Mutating an antibody Fv against a Stenotrophomonas zinc-finger protein

The target was a transcription factor zinc-finger domain-containing protein from Stenotrophomonas, possibly just one domain of it.

Target sequence: MICPRCEQGEVLKAQVKERGVQIFVCDECDAVWFSFAAIGVSPFRDLERYLEEISVAPSWESISVDRHE

Starting Fv: VH: QVQLVQSGAEVKKPGSSVKVSCKASGGSFRNSAISWVRQAPGQGLEWMGGIVLRFGTPNYAQKFQGRVTITADESTSTAYMELSSLRSEDTAVYYCARRFLGLLSLRLGVKKRAFIWGQGTTVTVSS VL: QSALTQPASVSASPGQSITISCTGTSSLIGDDNTVSWYQQHPGKAPKLLIFDDSKRISGVSHRFSGSKSGNTASLTISGLQAEDEADYYCASPLSDPEQVFGTGTKVTVL

All structures and outcomes here are computed predictions, not measurements, and real binding may differ. Residues are numbered sequentially along each chain, with the binder's marked VH or VL.

The starting design sat against an acidic surface, mainly through CDR-H3. VH F100 rested on target C6, E28 and C29, while the backbone of VH L103, L104 and S105 hydrogen-bonded to target D30 and D27. Arginines supplied salt bridges: VH R30 and R54 to target E48, VH R99 to target E28, and VH R113 to target D27 and E28. From the framework, VH V2 touched target R5 and VL F51 touched target Q8. Each mutant was built on and compared with the incumbent, the best design so far.

1. VH V110N replaced a CDR-H3 valine that had no persistent target contact. Predicted binding was essentially unchanged, and the starting design remained the incumbent. The asparagine found no lasting partner either.

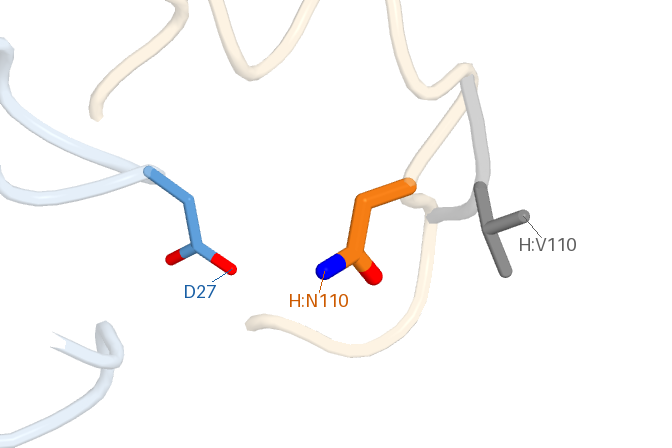
VH V110N near target D27, with the old side chain gray, the new one orange and target residues blue. Only one of the repeated predictions is pictured each time, with dashes for its possible hydrogen bonds; the discussion ignores those that don't recur across predictions.

2. VH R113N changed the arginine that paired with target D27 and E28 and hydrogen-bonded to the backbone of target Q8. Predicted binding stayed about level, and the mutation was not kept. Asparagine lost those contacts, but others appeared: VH S28 against target D46, VH K112 against target E28, and VL S58 against target E7. These may have compensated.

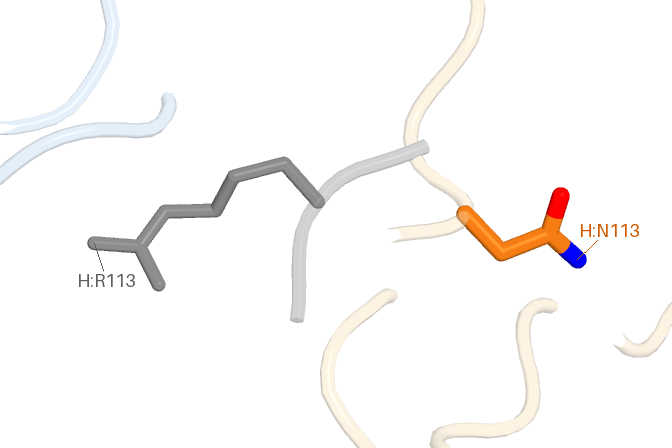
VH R113N, with the old binder superimposed on the new pose.

3. VH F100I put a branched aliphatic side chain in place of the ring lying on target C6, E28 and C29. It was predicted to impair binding. The mutant could not be placed reliably on the target, but isoleucine plausibly covers this patch less well than a flat ring.

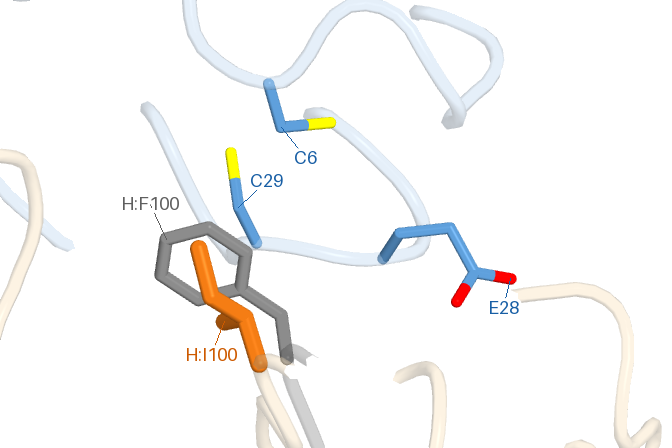
VH F100I with target C6, E28 and C29.

4. VH G102S added a small side chain to a CDR-H3 glycine that grazed target E28 and D30. Predicted binding was weaker, and the pose became uncertain. The loop may need glycine's small size or its freedom to adopt unusual backbone angles.

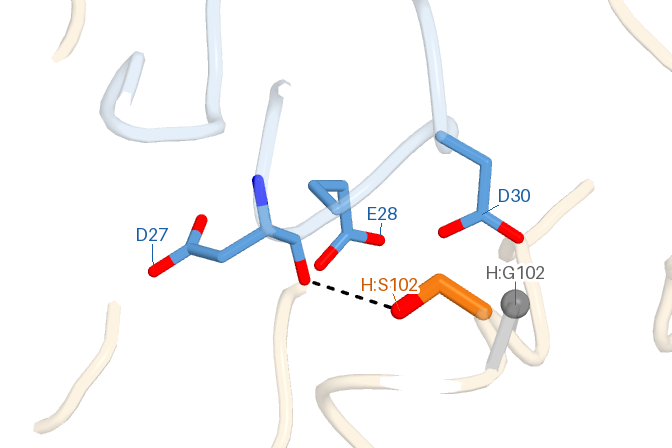
VH G102S with target D27, E28 and D30.

5. VH L101R introduced a positive charge at a CDR-H3 leucine in marginal contact with target E28. The mutation was predicted to destabilize the complex. No dependable pose emerged to explain why, though the result suggests that a nearby acid is not enough to make arginine useful.

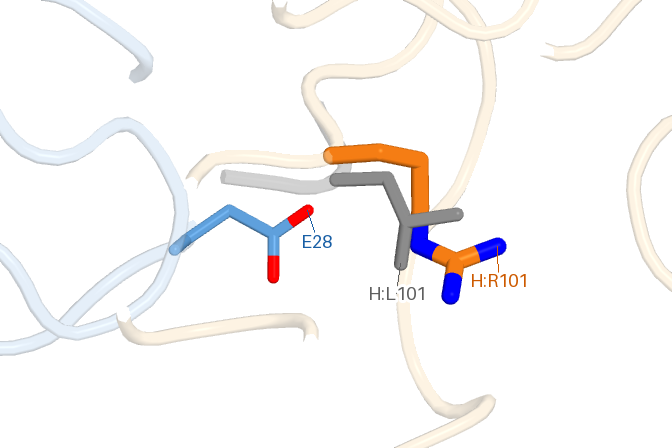
VH L101R beside target E28.

6. VH L101I exchanged the same leucine, at the fringe of target E28, for its isomer. This made little difference to predicted binding, so leucine stayed. Isoleucine brushed target E28 just as lightly, and its similar size and nonpolar character probably made it tolerable.

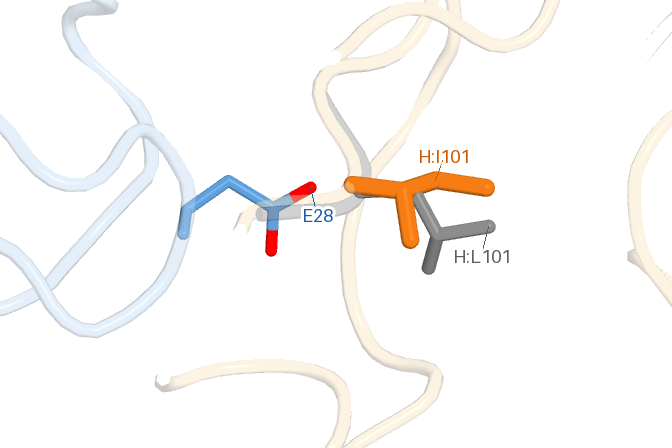
VH L101I beside target E28.

7. VH F100E replaced the ring on target C6, E28 and C29 with an acidic side chain. Weaker binding was predicted, with no well-defined pose. Lost packing is a likely cause, perhaps compounded by repulsion from target E28.

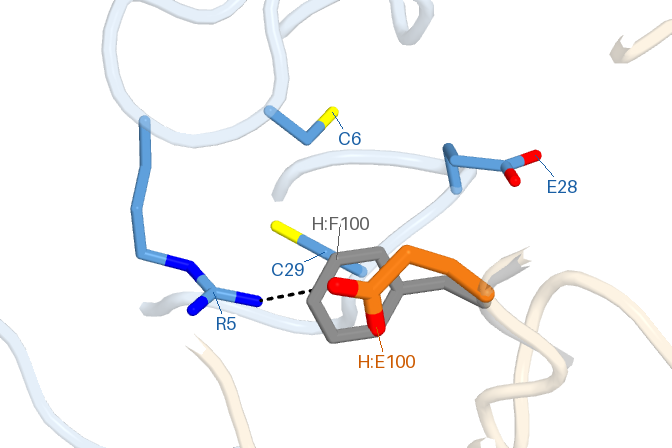
VH F100E with target R5, C6, E28 and C29.

8. VH F100H offered the same patch a smaller, polar ring. It was predicted to impair binding, and the binder's placement was unresolved. Taken with the isoleucine and glutamate mutants, this suggests that the site prefers a side chain that is both aromatic and hydrophobic.

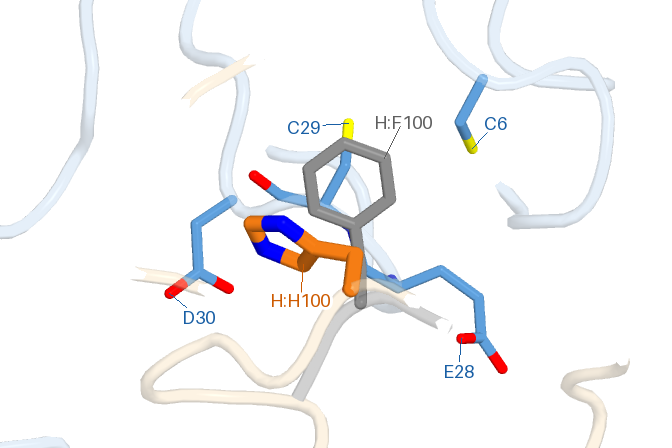
VH F100H with target C6, E28, C29 and D30.

9. VH R54F changed the CDR-H2 arginine that formed a salt bridge with target E48. Predicted binding was weaker, leaving the starting design as incumbent. The modelled pose was unreliable, but phenylalanine cannot pair with a carboxylate, so the missing bridge is a reasonable explanation.

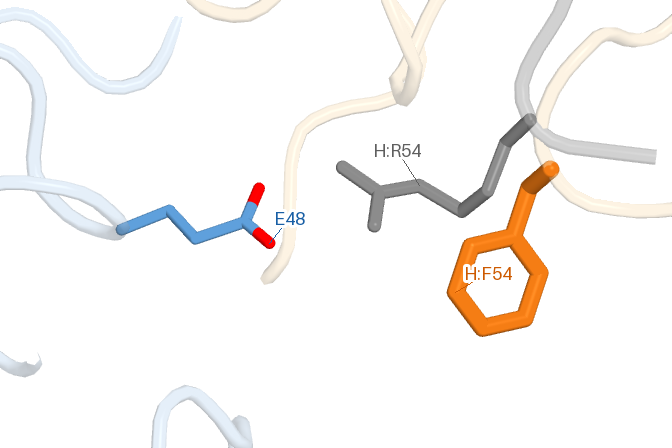
VH R54F beside target E48.

10. VH L104V/S105A altered two CDR-H3 neighbors. The leucine lay against target V25 and D27 and bonded through its backbone to target D30, while the serine shared a backbone hydrogen bond with target D27. The pair was predicted to improve binding, and this mutant became the incumbent. Valine and alanine kept the same contacts, which therefore do not explain the gain. They may suit the loop's bound shape better, but neither can be credited alone.

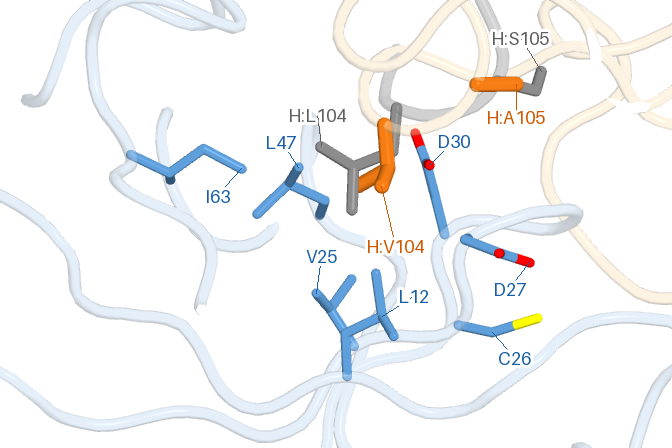
VH L104V/S105A with nearby target residues, including V25, D27 and D30.

11. VH L101Y/VL F51I changed the leucine that skimmed target E28 and the framework phenylalanine resting on target Q8. Together they were predicted to destabilize the complex, and neither was kept. Tyrosine made no consistent contact, and isoleucine scarcely reached target Q8. Looser packing at either site could have been responsible.

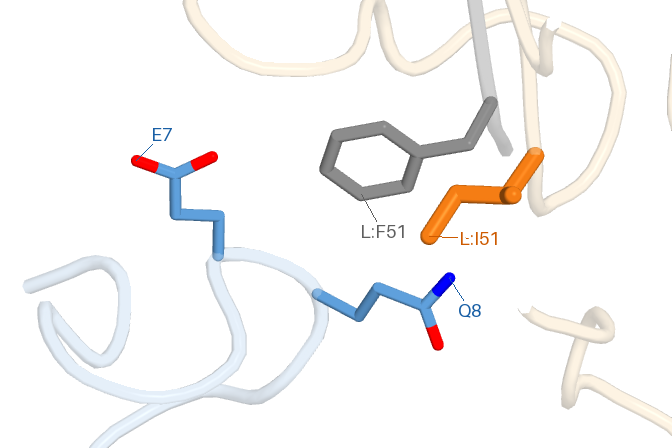
VL F51I with target E7 and Q8.

12. VH G102N placed an amide side chain on the glycine that lightly touched target E28 and D30. Predicted binding was much weaker, and no trustworthy pose was found. As with serine, crowding or a disturbed loop conformation seems likely.

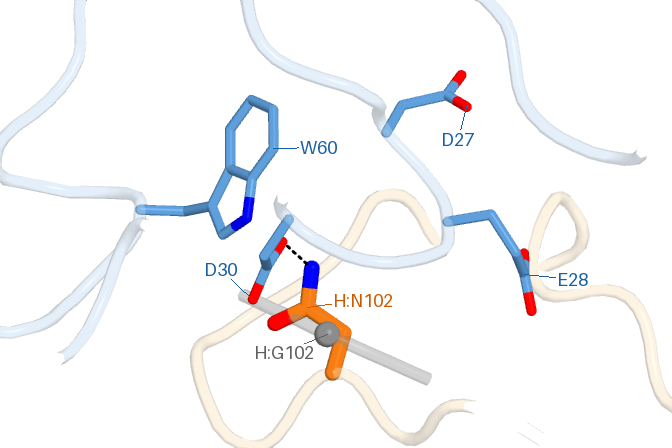
VH G102N with target D27, E28, D30 and W60.

13. VH V110N was tried again, now alongside VH L104V/S105A, with the valine still lacking a regular target partner. This time predicted binding was stronger, and the mutation joined the incumbent. Asparagine made no persistent contact either, leaving the gain unexplained. The contrast with mutant 1 suggests that a mutation's effect can depend on the rest of its loop.

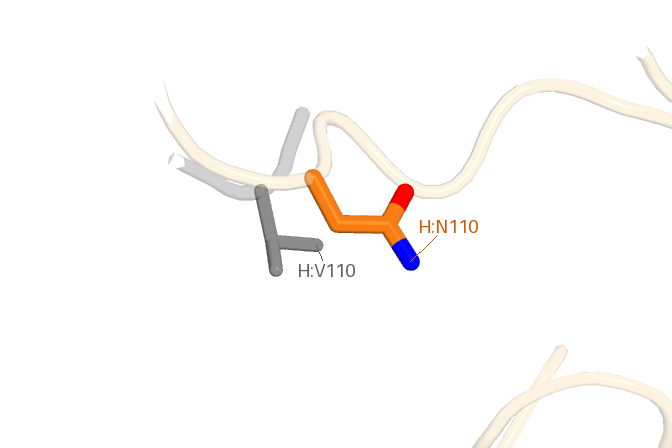
Close-up of VH V110N.

14. VH R107W replaced a CDR-H3 arginine that leaned on target W60. It was predicted to stabilize the complex and was carried forward. Tryptophan retained that contact and also reached target L47, P58, S59 and I63, while VH L103 gave up its contacts with target L47 and S59. The broad indole ring probably suited this largely hydrophobic patch better than a flexible, charged side chain.

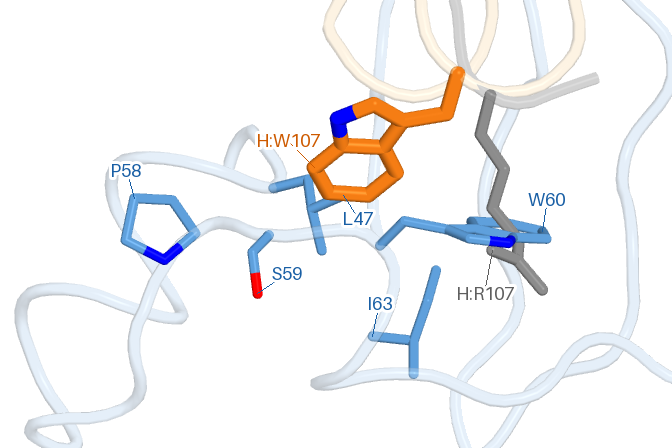
VH R107W with target L47, P58, S59, W60 and I63.

15. VH G102K/I116Q changed the glycine, which by now shared a backbone hydrogen bond with target E28, and a CDR-H3 isoleucine that grazed target Q8. The pair was predicted to impair binding severely, and the binder could not be positioned with confidence. Earlier mutants make the loss of glycine the likelier cause, although VH I116Q was never tested alone.

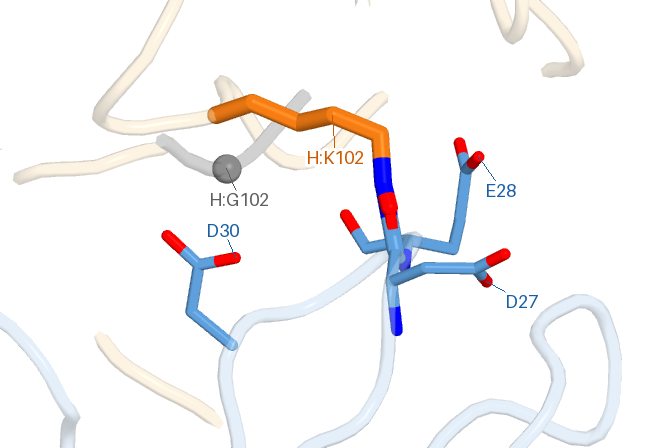
VH G102K with target D27, E28 and D30.

16. VH S28D made an acid of a CDR-H1 serine that lay against target D46 and hydrogen-bonded to it through both backbone and side chain. Predicted binding hardly moved, and the incumbent stood. Aspartate kept the packing and backbone bond, lost the side-chain bond and brought negative charge near target D46 and E48. The retained contacts may have mattered more than that mismatch.

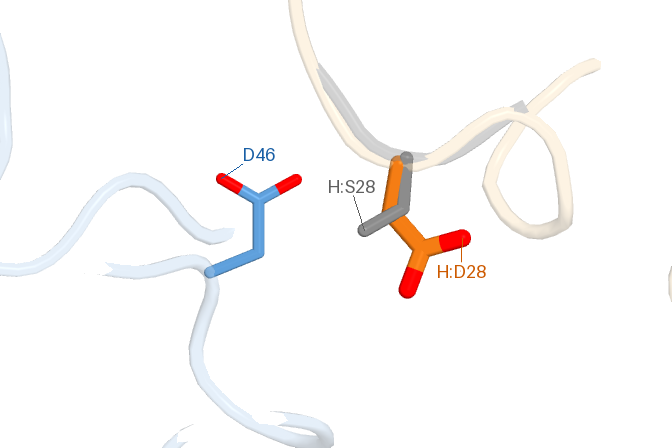
VH S28D beside target D46.

The best design overall was mutant 14, carrying VH L104V/S105A/R107W/V110N with VL unchanged. Its predicted binding was far stronger than that of the starting design, and its interface was modelled with confidence.

Final Fv: VH: QVQLVQSGAEVKKPGSSVKVSCKASGGSFRNSAISWVRQAPGQGLEWMGGIVLRFGTPNYAQKFQGRVTITADESTSTAYMELSSLRSEDTAVYYCARRFLGLVALWLGNKKRAFIWGQGTTVTVSS VL: QSALTQPASVSASPGQSITISCTGTSSLIGDDNTVSWYQQHPGKAPKLLIFDDSKRISGVSHRFSGSKSGNTASLTISGLQAEDEADYYCASPLSDPEQVFGTGTKVTVL

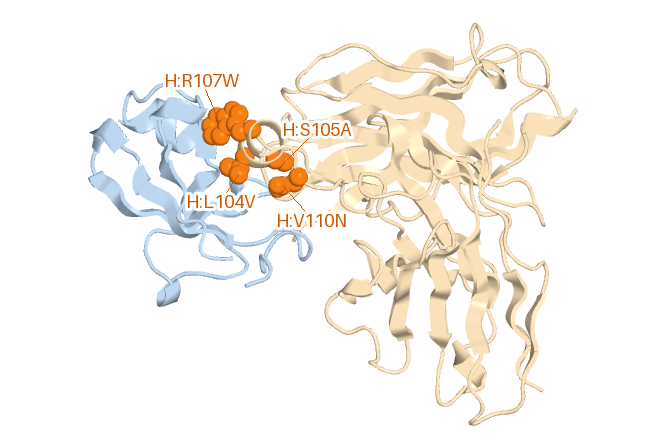
The final complex, with the target pale blue, the binder pale orange and side chains that differ from the start as orange spheres.

Against this target, the predictions favor a CDR-H3 whose backbone, from VH G102 to A105, hydrogen-bonds to target D27, E28 and D30. They favor hydrophobic rings on either side of that stretch: VH F100 on target C6 and C29, and VH W107 on the patch around target W60. The compact pair VH V104/A105 is preferred, and in its company so is VH N110, which hydrogen-bonded to target D27 in the final model. Arginines at VH 30, 54 and 99 complement target E48 and E28, though of these only VH R54 was tested.

The predictions argue against adding a side chain at VH 102, replacing VH F100 with an aliphatic or polar residue, trading VH R54 for a hydrophobic ring, or putting arginine at VH 101, where leucine or isoleucine served. Although the site is acidic, they do not reward positive charge everywhere, and instead favor side chains matched to their immediate surroundings.